# Nanobody variants against a Flavobacteriaceae deaminase domain

How does a binder grip a surface where greasy side chains lie next to charged ones? Covering hydrocarbon is favourable, but taking water away from a carboxylate is costly unless something replaces its hydrogen bonds. That was the problem posed by our site on a CMP/dCMP-type deaminase domain-containing protein from Flavobacteriaceae.

The target sequence: MQDFTQYMEICEALAESALSKGNSMVGSLILLDGKIVAKAEETATSKKDISCHAEMEVIRKARKIIGKNMSGAILISNKEPCVMCSYSIRFHRIDTVIYKAKSKHLGGCSGHFNLLTSNQVPKEWGPPVTCIQIKK

The starting nanobody, 119 residues numbered sequentially rather than by an antibody scheme: EVQLVESGGGVVQPGGSLRLSCAASGFTFEFFSMSWVRQAPGKGPEWVSRIYPFGNLTYYADSVKGRFTISRDNSKNTLYLQMNSLRPEDTALYYCARWSSARKEVDSSSQGTLVTVSS

The two are predicted to dock like this:
């Protein structure tokens, strides 16, 4: 059994960095074939752009390296992706999301708007995503 | 080093079933997609099936769809292929293989286990 705690610690360090700059305390990374291909922190306040969630930033970085099709990739974030990030995750065919803290209202894994796990979304959003919560 | 060791091959009558196993070591199994590939006598390798790291998404060649089921147990670092309704044309050397999602190709494979389907 692989211990994902080490990767979550990296996400928490990114989240602390984001907070120190006045952004929300969220950090994300993407693994492919056991290697980190991108890391990002939330920058919405710094960039004055509400769409700059950590998950969106890390996907933008990863797309430059591995392209649009990220099948086989694992996204790890200290907070559950929201609806916006869930669409992007699914569109890019990321097949696993690992998170620590649930989103209060619009979580894509655990919320009423479960875009990551639903079978009822359009095919171009890709197949359902495996969601794993780390409760440490 | 990557090690993949398969078992479960043998001789079976048409319509029969076999279950192949593949024990993986030397890498973090749950981070990789895995595949089964087969090679019939005198022919080149043919992709059979692929499974994503956590087992929820599977793909099959048209020639085996509906008859074969790929699965994995990440707690045991083991890949499986359940083969039902076997036909003579399924006779082949079966390999388990690690799939590189970045390169879109097999990057490690086992030596193979022979499956023979005949009367």

Every structure and every effect on binding here was computed, and none was measured.

1. The first candidate combined Y52F and S101R, which seemed to diminish predicted affinity. In the starting binder, Tyr52 in CDR2 lay against target Asp95, while Ser101 in CDR3 touched target Leu32 and made a backbone hydrogen bond with target Asp33. The changes removed two hydroxyls and added a long cation, but the variant could not be placed reliably, so the cause stayed unclear. The start remained the best design so far.

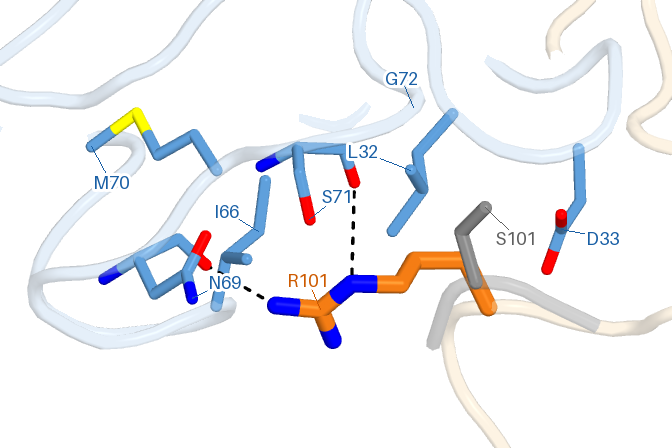
S101R is shown with the old side chain gray, the new one orange, and target residues including Leu32 and Asp33 blue. The close-ups each come from a single predicted structure, whose polar contacts are dashed; the text goes by what most predictions agree on, which may be fewer bonds.

2. The F31L, N56Y, S100Q variant's predicted affinity probably stayed level with the start. Binder Phe31 had touched target Gln2, Phe4, Tyr7 and Gly34, while binder Asn56 and Ser100 had hydrogen-bonded to target Thr130 and Asp33, respectively. With no trustworthy structure, harmless changes could not be told from opposing effects that cancelled. None was kept.

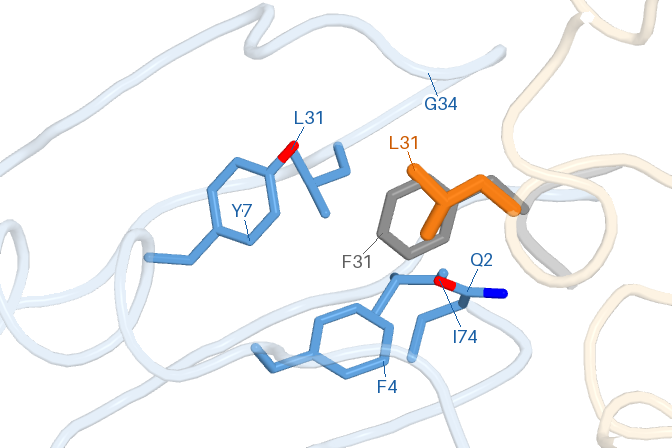
F31L is shown with target Gln2, Phe4, Tyr7 and Gly34.

3. Next came F32I with K104Q: the pair weakened modelled affinity for the target. Binder Phe32 had rested on target Asp33, whereas binder Lys104 had only grazed target Asn69. A branched side chain may have been a poor substitute for the flat ring, but the new binding geometry was uncertain, and neither change could be blamed alone. Both were dropped.

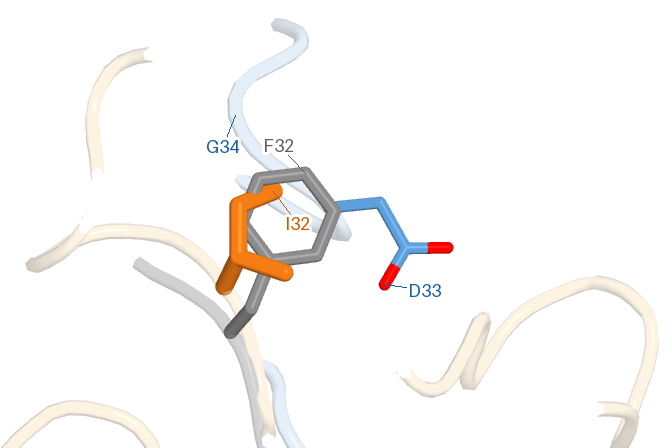
F32I is shown with target Asp33 and Gly34.

4. E30Y and F31L, both in CDR1, seemed to enhance predicted affinity greatly. Binder Glu30 had touched target Gln2 and bonded to its backbone. Tyr30 lay against target Gln2 and Phe4 and bonded to the backbone of target Asp3. The smaller binder Leu31 retained target Phe4 and Gly34, and binder Phe54 picked up target Gln2. A neutral ring plausibly suited this aromatic and acidic stretch better than a carboxylate, although the gain belonged to the pair. This became the best design so far.

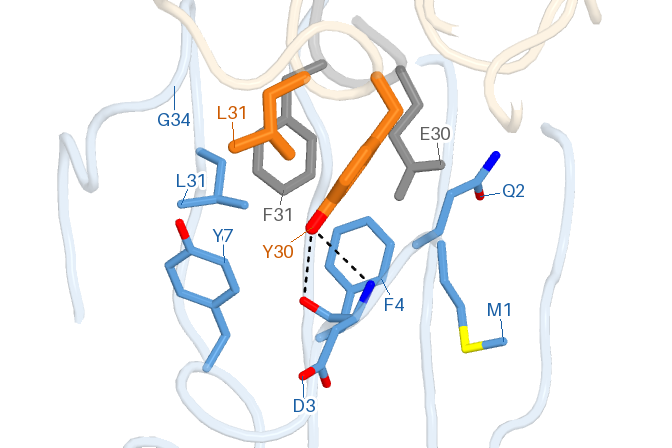
E30Y and F31L are shown with target Gln2, Asp3, Phe4 and Gly34.

5. With Y59F and K104D, computed affinity probably sank below that of the best design so far. Binder Tyr59 and Lys104 had merely brushed target Pro127 and Asn69, and neither replacement held a lasting contact. Binder Leu57 lost target Asp95, while binder Asn74 gained a hydrogen bond to target Gln2. Reversing a positive charge near an acidic site may have been unfavourable even without direct contact. The candidate was set aside.

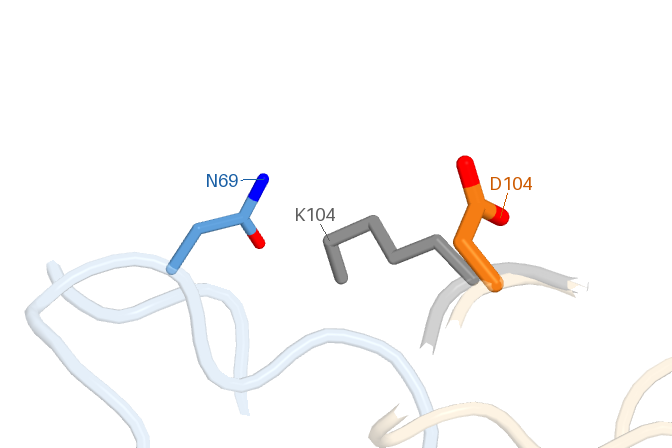
K104D is shown with target Asn69.

6. Then came Y30I, Y52R and F54I: together they improved predicted affinity. Binder Tyr52 had leaned on target Gly72 and Asp95, whereas Arg52 touched target Ser71 and formed a salt bridge with Asp95, giving that carboxylate a complementary charge. Binder Ile54 gave up target Gln2 but kept the largely nonpolar target patch of Phe4, Ile74, Thr96 and Ile132. Binder Ile30 held only target Phe4, losing the hydrogen bond. Gains may have outweighed a loss here, and all three changes were carried forward.

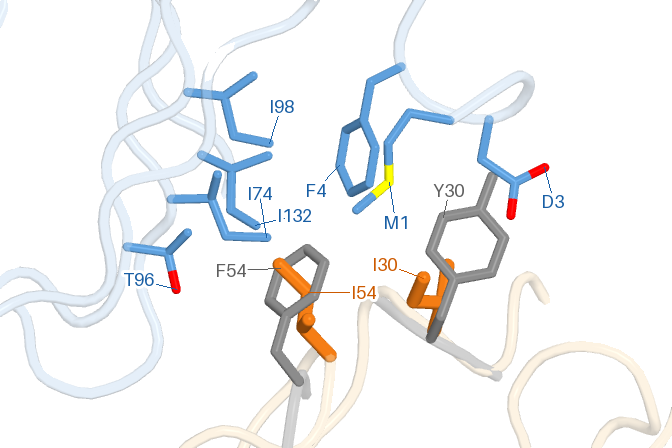
F54I and Y30I are shown with target Asp3, Phe4, Ile74, Thr96 and Ile132.

7. I54F alone seemed to diminish modelled affinity. Like the isoleucine, the restored ring touched target Phe4, Thr96 and Ile132, but it exchanged target Ile74 for Met1. Binder Ala102 also gained target Leu32. This single change isolated a preference for isoleucine, perhaps because a compact, branched shape fitted the patch better than a broad ring. Binder Ile54 stayed.

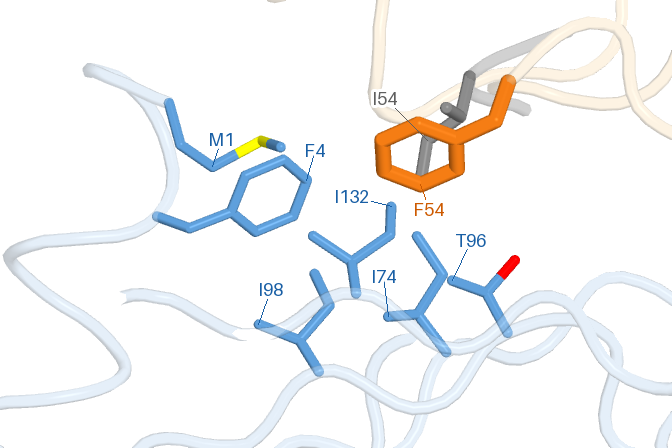
I54F is shown with target Met1, Phe4, Ile74, Thr96 and Ile132.

8. The F32T, N56D variant's predicted affinity probably fell far below that of the best design so far. Binder Phe32 had covered target Asp33 and Gly34, but the smaller threonine found no stable partner. Binder Asn56 had hydrogen-bonded to target Thr130 and the backbone of target Asp95. Aspartate still touched Thr130 but made neither bond, plausibly because it lacked the amide's donor group and brought negative charge near an acid. A new contact between binder Leu31 and target Leu31 did not compensate, and both changes were discarded.

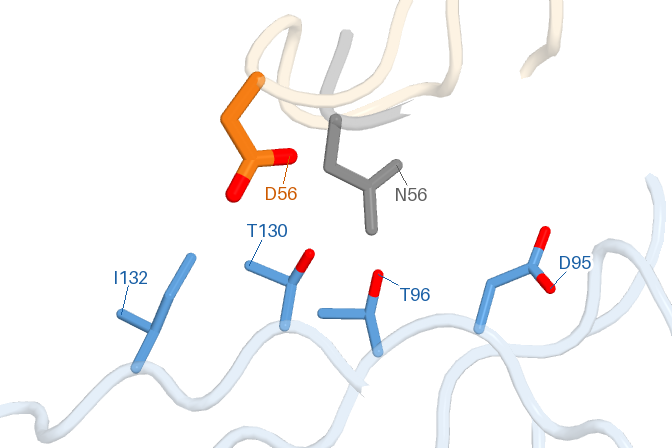
N56D is shown with target Asp95, Thr96 and Thr130.

9. As for P53L with S100K, the pair sharply weakened computed affinity. Binder Pro53 had sat against target Gly72, while leucine met target Ile74 instead. Neighbouring binder Ile54 lost target Ile74 and Thr96 and gained Thr130, suggesting that the loop had shifted without its rigid proline. Binder Lys100, despite its charge, scarcely reached target Asp33, to which serine had hydrogen-bonded, and binder Ser101 lost target Leu32. Either disturbance could have mattered, and neither change was kept.

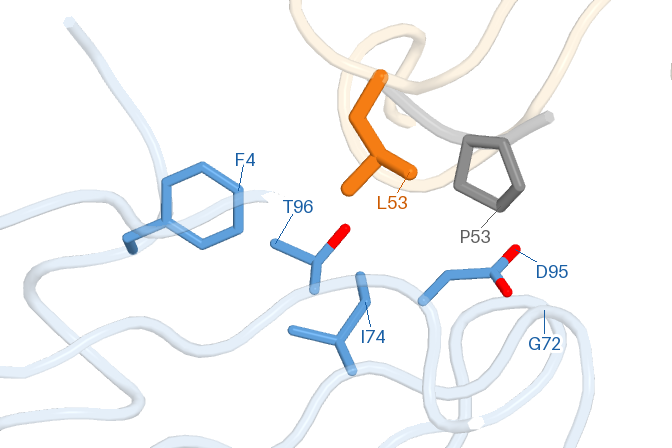
P53L is shown with target Gly72, Ile74 and Thr96.

10. L57G, W99Q and S101V seemed to lower predicted affinity. Binder Leu57 had lain against target Asp95 and Pro127, contacts that glycine, having no side chain, did not maintain. Binder position 99 still only skimmed target Asp33, and Val101 preserved serine's contacts with target Leu32 and Asp33. Binder Ile54 also lost target Ile74. The missing leucine was the most visible explanation, though it was not tested alone. The best design so far was unchanged.

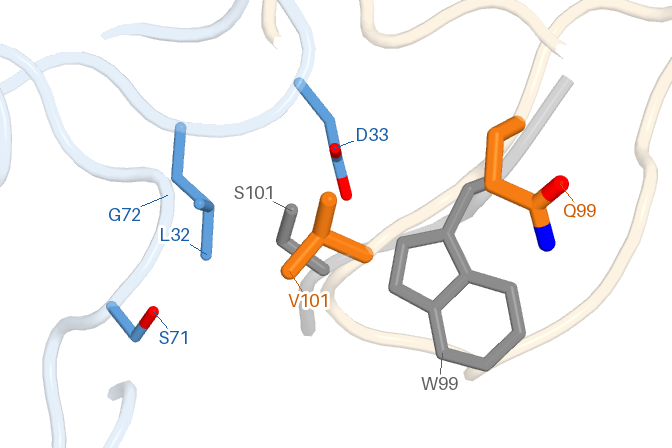
S101V and W99Q are shown with target Leu32, Asp33, Ser71 and Gly72.

11. The I54W variant's modelled affinity probably dropped below that of the best design so far. Tryptophan kept target Phe4, Thr96 and Ile132, added Met1 and Thr130, and even hydrogen-bonded to Thr96. However, it lost target Ile74, and binder Phe32 lost target Gly34. Touching more of the target was not enough, and I would infer that the bulky ring fitted less comfortably. Isoleucine was retained.

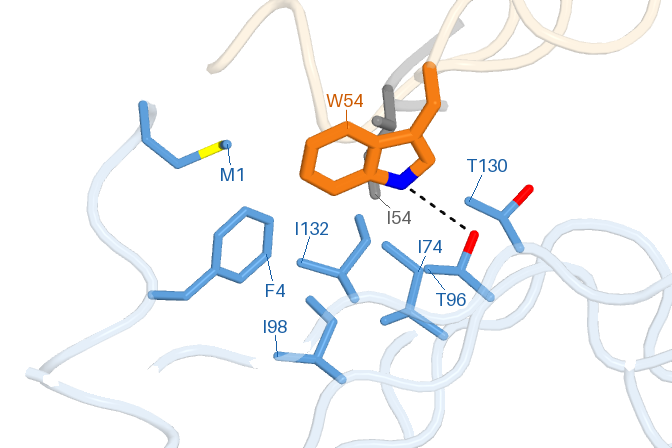
I54W is shown with target Met1, Phe4, Ile74, Thr96 and Thr130.

12. Another candidate joined I54F, S100N and A102R: this weakened predicted affinity. Binder Arg102 kept alanine's backbone bond to target Asp33, reached target Leu32 and Ile66, and bonded to the backbone of target Ile65. Against that, binder Asn100 lost serine's hydrogen bond to target Asp33, binder Ser101 lost target Leu32, and binder Phe54 missed target Ile74. Since I54F had been unfavourable alone, the arginine's own worth remained unknown. None was carried forward.

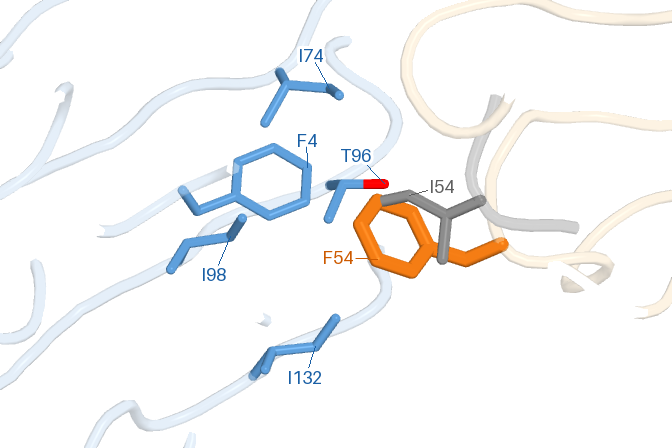
I54F is shown with target Phe4, Ile74, Thr96 and Ile132.

13. N56Q with W99H seemed to reduce computed affinity. Binder Gln56 still touched target Thr130 but lost asparagine's hydrogen bonds to that residue and to the backbone of target Asp95. Binder His99, like tryptophan, hardly met target Asp33. The contacts pointed toward position 56, where one extra methylene may have carried the amide out of alignment. Both changes were dropped.

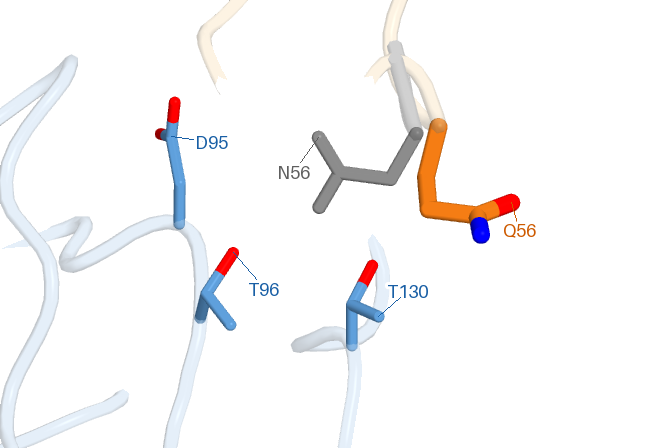
N56Q is shown with target Asp95, Thr96 and Thr130.

14. The I30Y variant's predicted affinity probably rose above that of the best design so far. Where isoleucine had touched only target Phe4, tyrosine lay along target Met1, Gln2, Asp3 and Phe4 and restored the hydrogen bond to the Asp3 backbone. Its broad ring and polar tip apparently suited this mixed segment. Binder Arg52 gained target Gly72, and binder Asn74 bonded to target Gln2. Binder Ile54 lost target Ile74, so an improvement did not require that contact. The change was kept.

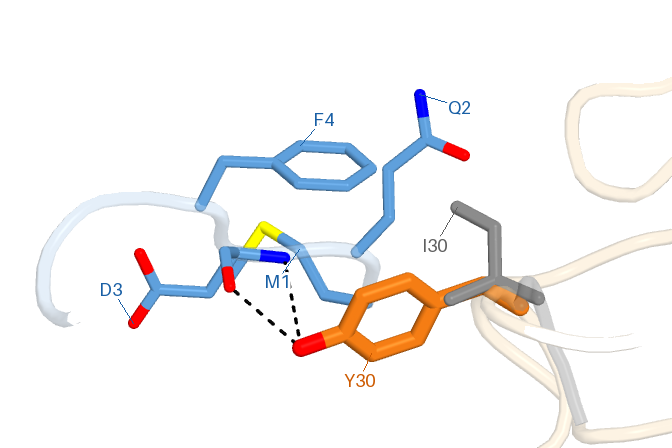
I30Y is shown with target Met1, Gln2, Asp3 and Phe4.

15. Then there was L31W with S100R: the pair greatly weakened modelled affinity. Binder Leu31 had nestled among target Phe4, Tyr7 and Gly34, and binder Ser100 had hydrogen-bonded to target Asp33. Both replacements were much larger, so crowding was plausible, but no dependable structure emerged to show it. Neither was adopted.

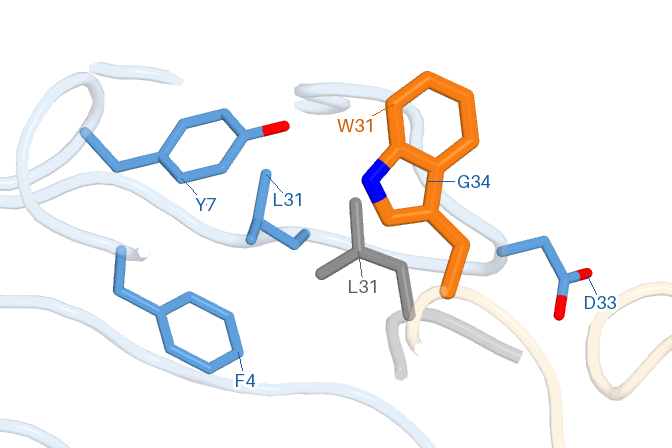
L31W is shown with target Phe4, Tyr7, Leu31 and Gly34.

The best design overall was candidate 14, which differed from the start by E30Y, F31L, Y52R and F54I. Its predicted binding was far better than the start's, and its interface was modelled with confidence.

Its sequence: EVQLVESGGGVVQPGGSLRLSCAASGFTFYLFSMSWVRQAPGKGPEWVSRIRPIGNLTYYADSVKGRFTISRDNSKNTLYLQMNSLRPEDTALYYCARWSSARKEVDSSSQGTLVTVSS

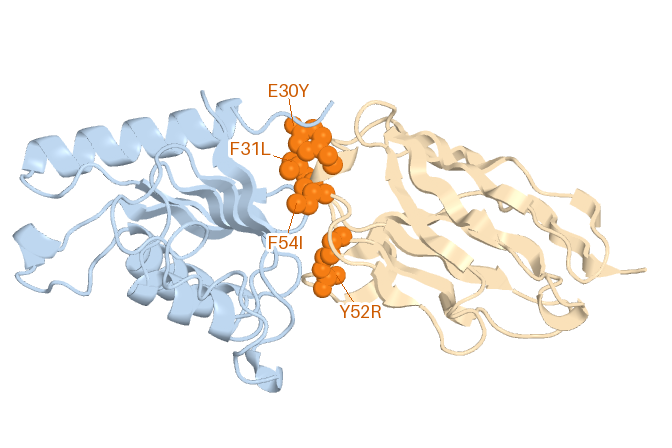
The whole final complex is shown with the target pale blue, the binder pale orange, and side chains that differ from the start as orange spheres.

So what did this target want? The clearest preferences came from single changes. The predictions favoured tyrosine over isoleucine at binder position 30, along the target's first residues, and isoleucine over phenylalanine or tryptophan at binder position 54, against target Phe4 and Thr96. They also favoured designs with a medium-sized hydrophobic Leu31 beside target Phe4 and a positive Arg52 paired with target Asp95, although neither was tested alone.

On the weaker evidence of combined changes, the predictions favoured keeping the binder's Phe32 ring over target Asp33 and Gly34, its Pro53 in the loop, and its Leu57 against target Pro127. Short polar side chains suited the hydrogen-bonding sites: binder Asn56 at target Asp95 and Thr130, and binder Ser100 at target Asp33, supported by backbone bonds from binder residues 101 and 102. What the predictions tended to disfavour was an aromatic ring at binder position 54, an acid or longer amide at 56, and a long cation at 100, even with a target carboxylate close by.